Editing a nanobody against a Hymenoscyphus hydrophobin

The target, a hydrophobin from Hymenoscyphus: MKHTIFLITTLAAWASASKQYCNTGTDGDGSCEKQGWNTFCCMNNPNEPDFQITRTVLDTSNAPNGFDNCGPGNNGKVSCCDPKEK

The starting nanobody, numbered sequentially rather than by an antibody scheme: QVQLVESGGGLVQPGGSLRLSCAASGSLFRFYSMGWYRQAPGEQRESVASMEIGEPPKYADSVKGRFTISRDNAKNTVALQMNSLKPEDTAVYYCHAVGIRQGRRNEYWGQGTQVTVSS

Folding the sequences together gives this model.
């Protein structure tokens, strides 16, 4: 009984906390790829036509020392995501 | 993905100076490794100067000490300052950008700007 409760709690917390709406990929500096991931533009807005893939964002520090905006209106962030997810 | 437009080419006398500029479109400029290539008639295109991400600038031996590459991420520009110009520097100069997507290098080129060093 105790193991079942822990599994349910762990899955729910993990699944709800980290996903964003991403495009199919974008040019980056190669830092995501060096970690075994790919470079995407991701945002919190579900209503952008080209940003319909939900992905877990693993890293957003793709430029030297900072966050960089991307996508329509610069509302997205350049993000590392696992290409094998989803 | 990125569009590149060169400017600043022209006719200059030997020993003179010229500054090339390359304007890049888009908000992702700082993710691109940038460089300058040149091609004289009948020759292969050759690298002149480059700024790879995370590395110091690199130059062809034929231009070291005379040419300086620089970039301005706030203005989305890369420049090539060319001093002590020689007739053999006569060429079309191209702006070059490299982005990484899905593990592949994607290369982008401008249309070129003519530099002519002649009396």
């Amino acid at each position: 009984m105790k193991h079942t409760i822990f599994l349910i709690t762990t899955l729910a917390a993990w699944a709800s906390a980290s996903k964003q709406y991403c495009n199919t990929g974008t040019d980056g500096d190669g830092s995501c790829e060096k970690q075994g991931w790919n470079t995407f533009c991701c945002m919190n807005n579900p209503n952008e036509p080209d940003f319909q893939i939900t992905r877990t964002v693993l890293d957003t520090s793709n430029a030297p020392n900072g966050f960089d905006n991307c996508g329509p209106g610069n509302n997205g962030k350049v993000s590392c995501c696992d290409p094998k997810e989803k | 993905q990125v569009q590149l437009v060169e400017s600043g080419g022209g006719l200059v006398q030997p020993g003179g100076s010229l500054r090339l500029s390359c304007a890049a479109s888009g908000s992702l400029f700082r993710f691109y490794s940038m460089g300058w290539y040149r091609q004289a008639p009948g020759e292969q295109r050759e690298s002149v100067a480059s700024m790879e991400i995370g590395e110091p600038p690199k130059y062809a031996d034929s231009v070291k000490g005379r040419f300086t590459i620089s970039r301005d991420n706030a203005k989305n520009t890369v420049a090539l300052q060319m001093n002590s110009l020689k007739p053999e520097d006569t060429a079309v100069y191209y702006c070059h950008a490299v982005g990484i997507r899905q593990g592949r290098r994607n290369e982008y080129w401008g249309q070129g700007t003519q530099v002519t060093v002649s009396s």

All structures here are computed, and the effects on binding are predictions untested by experiment.

The first round changes serine 27 to threonine and tyrosine 32 to leucine, both in the binder's CDR1. Against the incumbent, here the starting design, predicted binding is weaker. Ser27 hydrogen bonds to the target's Asn74 and Asn69 backbone, while Tyr32 lies against target Asp27 and hydrogen bonds to it. Leucine cannot make that side-chain bond, a plausible cost, but the variant has no reliable pose and the edits can't be separated.

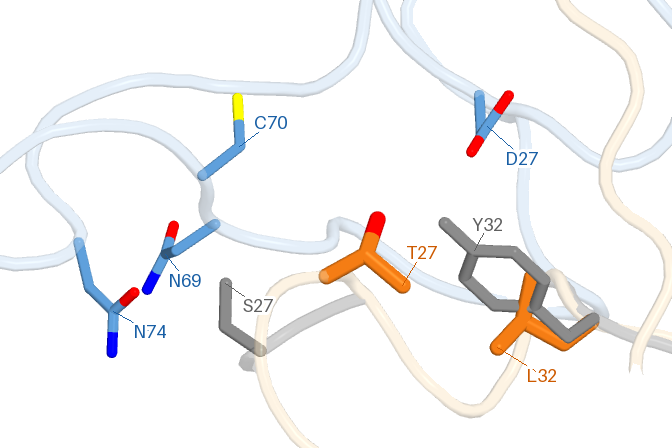
Serine 27 to threonine and tyrosine 32 to leucine, overlaid on the earlier pose near target Asp27, Asn69 and Asn74, with old side chains gray, new ones orange and target residues blue. In every panel, a dashed line is a polar contact in that particular model; the discussion ignores those that don't recur across predictions.

With phenylalanine 31 to glutamate in CDR1 and tyrosine 108 to phenylalanine in CDR3, the binder likely ranks far below the incumbent. Phe31 rests against the target's Gly28, Asp29, Asn62, Ala63, Asp68 and Val78, so glutamate would put negative charge among aspartates. Phe108 also lacks the hydroxyl that bonds to target Asp27. Either could explain why the complex becomes uncertain.

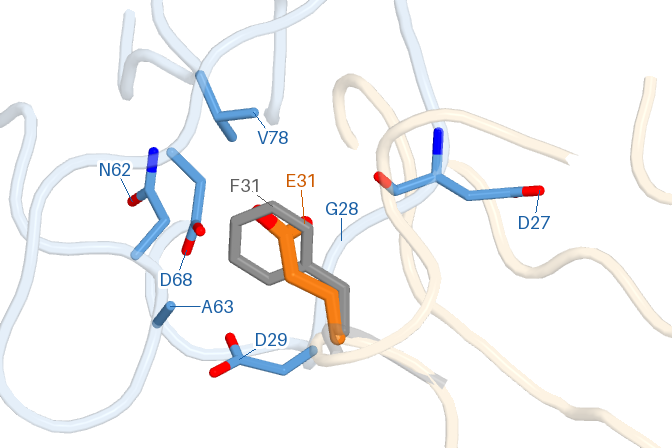
Phenylalanine 31 to glutamate, overlaid on the earlier pose near target Asp29, Asp68 and Val78.

The isoleucine 100 to proline variant is predicted to underperform the incumbent badly. This CDR3 residue contacts the target's Asp29, Gly30 and Glu33 and makes a backbone-to-backbone hydrogen bond with Gly28. Proline has no amide hydrogen and restricts the loop, so it may disrupt that close fit, though no dependable pose emerges to confirm it.

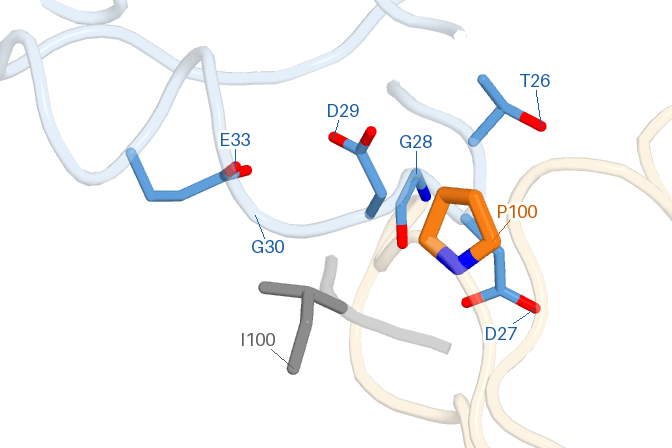
Isoleucine 100 to proline, overlaid on the earlier pose near target Gly28, Gly30 and Glu33.

For arginine 101 to serine in CDR3, the predicted outcome is a large loss. Arg101 lies along the target's Gly25 and Thr26 and forms a salt bridge with Asp27. The variant can't be placed reliably, and serine is probably too small to cover that stretch of loop.

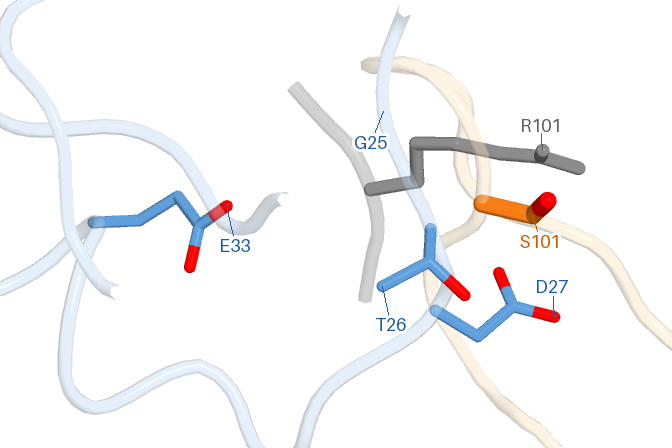
Arginine 101 to serine, overlaid on the earlier pose near target Gly25, Thr26 and Asp27.

Leucine 28 to phenylalanine, in CDR1, gives much weaker predicted binding than the incumbent. Leu28 nestles against the target's Cys70 and Val78. Phenylalanine is also hydrophobic, so shape is the likelier problem, although the new complex is too uncertain to demonstrate a clash.

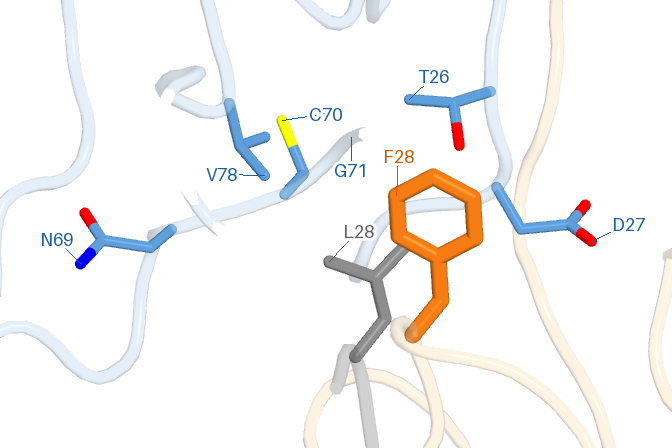
Leucine 28 to phenylalanine, near target Cys70 and Val78.

With phenylalanine 31 to methionine and glutamine 102 to leucine, the binder likely ranks above the incumbent, and both edits carry forward. Met31 keeps the target's Gly28, Asp29 and Val78, leaves Asn62, Ala63 and Asp68, and reaches Phe67. In CDR3, Leu102 gives up glutamine's hydrogen bonds to target Thr24 and Glu33, stays against Asn38 and adds Phe40. Binder Ile100 loses touch with Asp29. Nonpolar contact with the phenylalanines may outweigh these losses, but neither edit can be credited alone.

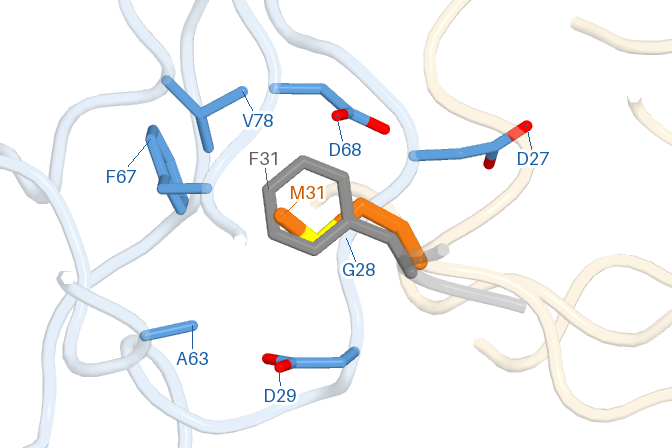
Phenylalanine 31 to methionine, near target Gly28, Asp29, Phe67 and Val78.

The tyrosine 32 to asparagine variant underperforms the new incumbent in predicted binding. The shorter residue leaves target Asp27, instead touching Asp29 and bonding to its backbone, and the pose shifts. Binder Arg30 gains a salt bridge and a backbone bond with Asp29, but Met31 trades the target's Gly28, Asp29 and Val78 for Asp27. Tyrosine's reach to Asp27 seems to help hold CDR1 in register.

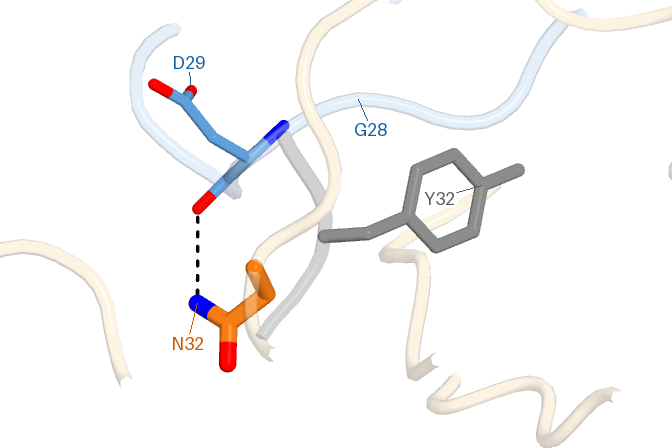
Tyrosine 32 to asparagine near target Gly28 and Asp29, with the old binder overlaid on the new pose.

The modeled result of leucine 28 to phenylalanine plus isoleucine 100 to leucine is a large loss, with no trustworthy pose. In the incumbent, Leu28 touches the target's Asp68, Cys70 and Val78, while Ile100 bonds to Gly28 and meets Gly30 and Glu33. Phe28 already does badly alone, so this says little about Leu100.

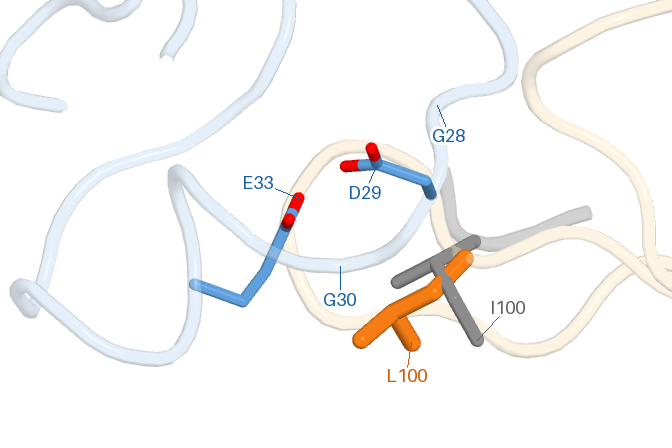
Isoleucine 100 to leucine, overlaid on the earlier pose near target Gly28, Gly30 and Glu33.

Methionine 31 to phenylalanine with leucine 102 to histidine comes out weaker than the incumbent in the prediction. Phe31 touches target Ser61 instead of Phe67. His102 keeps the target's Asn38 and Phe40 and adds hydrogen bonds to Asn38, Glu33 and the Thr24 backbone, and binder Ile100 regains Asp29. Extra hydrogen bonds need not help, perhaps because polar groups must shed water to form them, though the cost could equally lie at position 31.

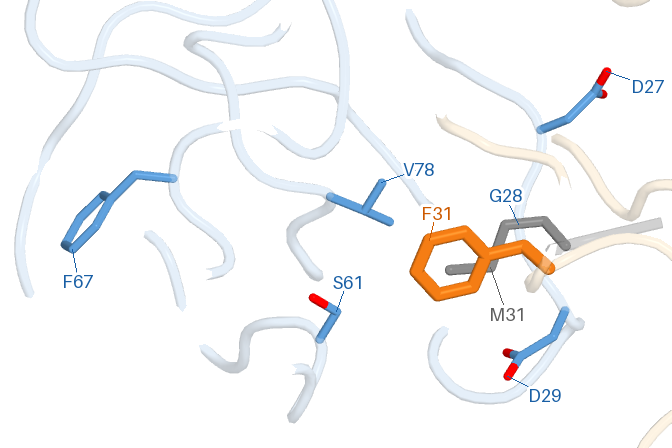
Methionine 31 to phenylalanine, near target Ser61, Phe67 and Val78.

With isoleucine 100 to tyrosine and tyrosine 108 to arginine, the binder likely falls far below the incumbent. Tyrosine may be too bulky where Ile100 approaches the target's Gly28 and Gly30. Arginine could in principle pair with target Asp27, but it replaces a ring that already bonds there. Without a credible pose, the cause stays open.

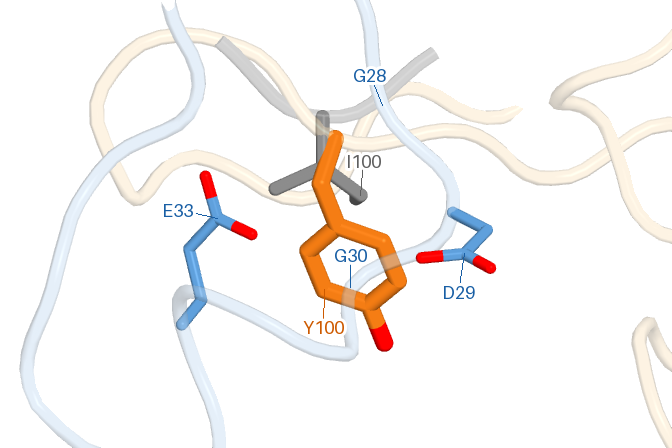
Isoleucine 100 to tyrosine, near target Gly28, Gly30 and Glu33.

The variant with glycine 103 to serine and tyrosine 108 to histidine, both in CDR3, is predicted to outperform the incumbent and replaces it. Gly103 only grazes the target's Glu33 and Asn38, whereas Ser103 hydrogen bonds to Asn38. His108 keeps the hydrogen bond to target Asp27 without tyrosine's packing, and binder Leu102 slips off Phe40. Adding a polar contact while preserving the Asp27 bond may explain the gain, though the shares are unknown.

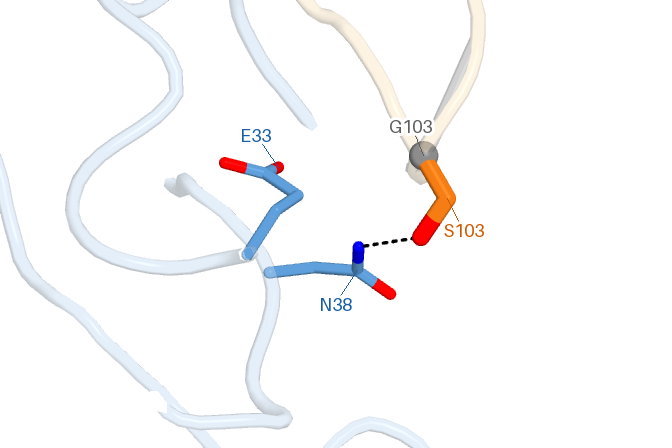
Glycine 103 to serine, near target Glu33 and Asn38.

For leucine 28 to isoleucine and arginine 30 to tryptophan, both in CDR1, the computed outcome is a large loss. Arg30 forms a salt bridge with target Asp68 and bonds to the Asn62 backbone, and tryptophan removes that charge. Isoleucine moves the branch point of the side chain facing the target's Cys70 and Val78. The pose is unresolved, and either edit might contribute.

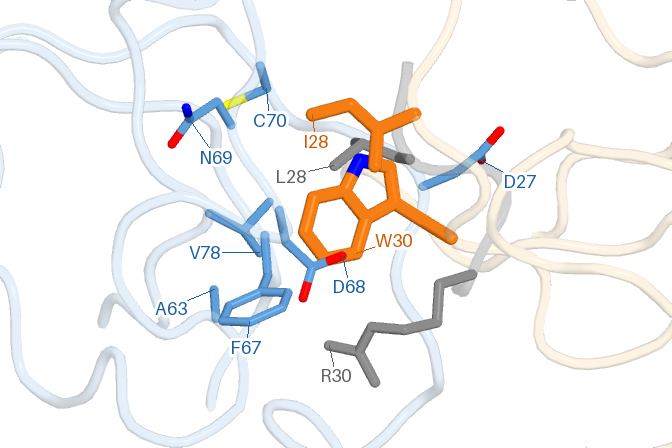
Leucine 28 to isoleucine and arginine 30 to tryptophan, overlaid on the earlier pose near target Asp68, Cys70 and Val78.

Arginine 30 to tryptophan alone is also predicted to bind far more weakly than the incumbent, again with no settled pose. This edit is therefore enough for a large loss here, probably because a neutral ring can't replace the pairing with target Asp68.

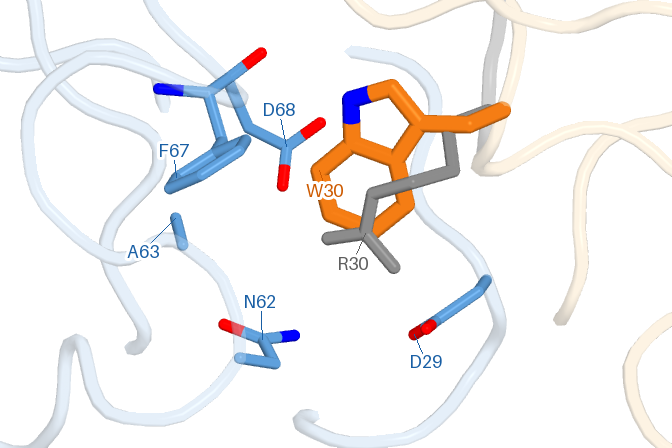
Arginine 30 to tryptophan, overlaid on the earlier pose near target Asn62 and Asp68.

With arginine 30 to tryptophan and glycine 99 to alanine, the binder likely sits far below the incumbent. Gly99, in CDR3, just brushes the target's Asp27 and Gly28. An added methyl doesn't restore a convincing complex, and any effect of its own is masked by Trp30.

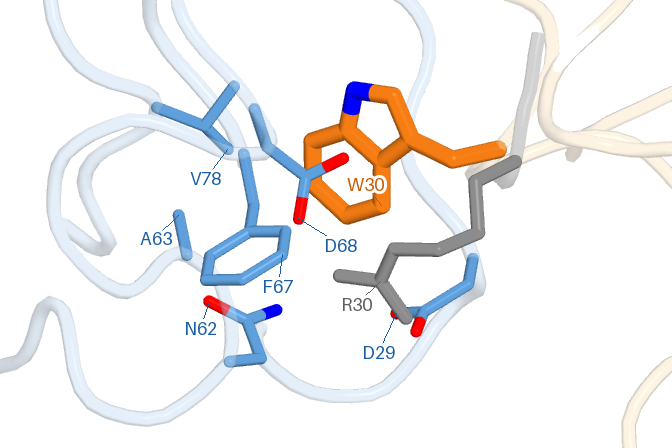
Arginine 30 to tryptophan, overlaid on the earlier pose near target Asn62, Phe67 and Asp68.

The glycine 99 to lysine, arginine 101 to serine variant trails the incumbent by a wide predicted margin and can't be positioned with confidence. In this incumbent, Arg101 bonds to the target's Gly25 backbone and lies against Thr26. Serine presumably leaves that surface uncovered again, and placing lysine near target Asp27 doesn't compensate.

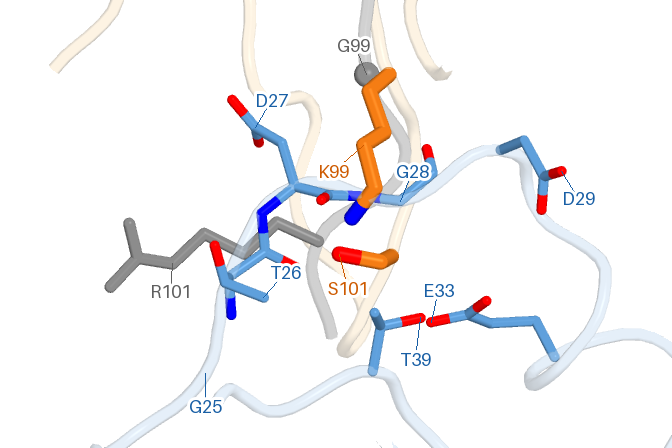
Glycine 99 to lysine and arginine 101 to serine, overlaid on the earlier pose near target Gly25, Thr26 and Asp27.

The predicted effect of arginine 104 to glutamate in CDR3 is a large loss. Arg104 has no lasting contact with the target and the variant has no reliable pose, so contacts don't explain this result.

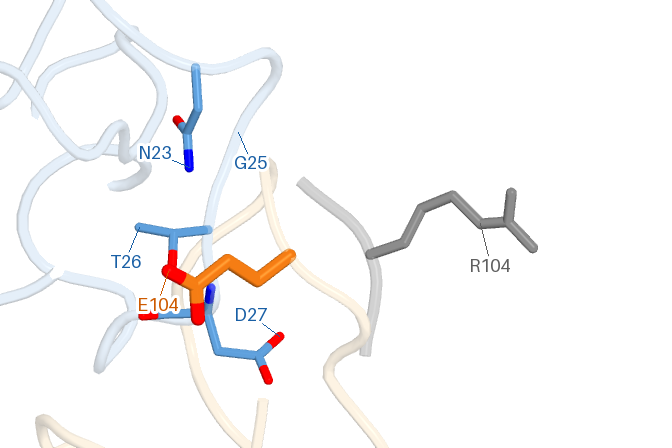
Arginine 104 to glutamate, overlaid on the earlier pose near target Asn23, Thr26 and Asp27.

Serine 103 to glycine with arginine 104 to glutamate is about equivalent to the incumbent in predicted binding, so the incumbent stays. Gly103 gives up the hydrogen bond to target Asn38, and Glu104 makes no persistent contact. Since glutamate is tolerated here, simple charge repulsion is a poor explanation for the previous round. Glycine may give the loop freedom to accommodate it.

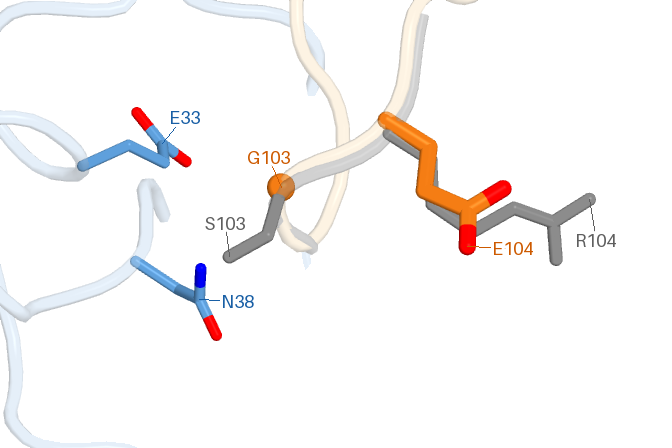
Serine 103 to glycine and arginine 104 to glutamate, with target Glu33 and Asn38.

With arginine 30 to tryptophan and serine 103 to glycine, the binder likely ranks below the incumbent. This time Trp30 settles against the target's Ser61, Ala63, Phe67 and Asp68 and bonds to the Phe67 backbone. Binder Leu102 regains Phe40, Met31 loses a contact it had with Asp68, and the Ser103 bond to Asn38 goes. Tryptophan can apparently fit in this background, but its packing doesn't seem to repay the lost salt bridge.

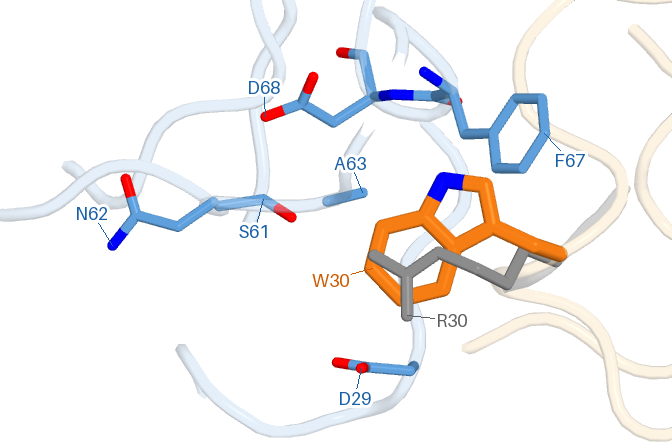
Arginine 30 to tryptophan, near target Ser61, Ala63, Phe67 and Asp68.

The arginine 101 to phenylalanine variant is predicted to outperform the incumbent and is kept. Phe101 loses the hydrogen bond to the target's Gly25 backbone but lies against both Gly25 and Thr26. Glycine leaves its backbone exposed, which suits a flat ring. Together with the serine results, this suggests that covering the loop matters more here than positive charge.

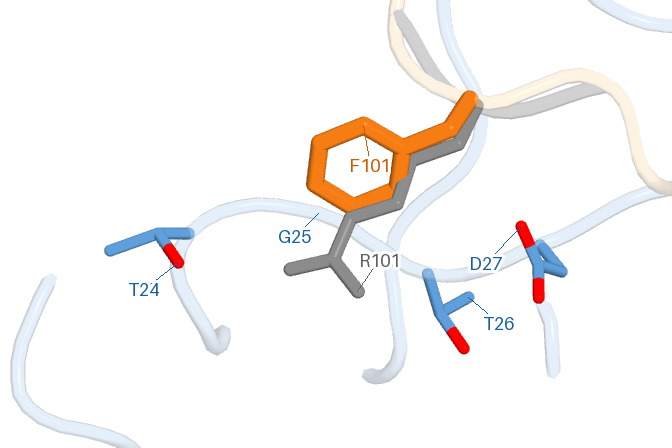
Arginine 101 to phenylalanine, near target Gly25 and Thr26.

That makes the best design the one carrying Met31, Phe101, Leu102, Ser103 and His108. It has a confidently modeled interface and is predicted to bind far better than the start.

Its sequence: QVQLVESGGGLVQPGGSLRLSCAASGSLFRMYSMGWYRQAPGEQRESVASMEIGEPPKYADSVKGRFTISRDNAKNTVALQMNSLKPEDTAVYYCHAVGIFLSRRNEHWGQGTQVTVSS

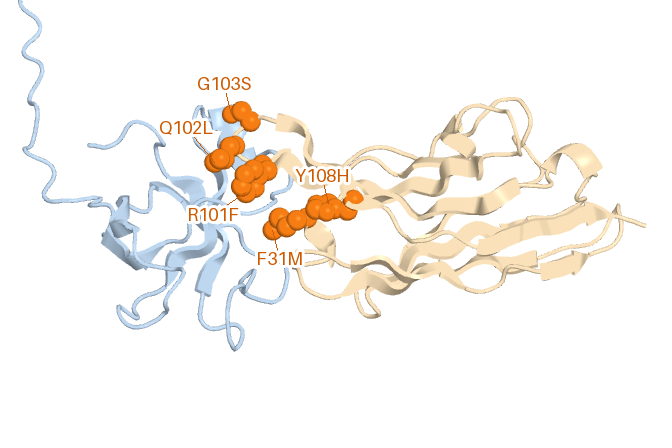
The final complex, with the target pale blue, the binder pale orange and side chains that differ from the start as orange spheres.

The predictions favor a binder built around the target's loop from Gly25 to Gly30. Target Asp27 wants hydrogen-bonding partners, supplied by binder Tyr32, Asn106 and His108. Binder Ile100 holds the backbone bond to Gly28, Ile53 in CDR2 touches Asp29, and position 101 does best with an aromatic ring over Gly25 and Thr26.

On one flank, the models favor arginine at binder position 30 to pair with target Asp68, and a flexible nonpolar side chain at 31 against Gly28, Asp29 and Val78. On the other, they favor nonpolar Leu102 against target Asn38 and Phe40, with small, polar Ser103 bonding to Asn38. The choices at 31, 102, 103 and 108 are less certain because they arrive in pairs.

The predictions argue against tryptophan at binder position 30, asparagine at 32, proline at 100, serine at 101 and glutamate at 104 beside Ser103. They also disfavor phenylalanine at 28, even though Leu28 is not among the final model's contacts.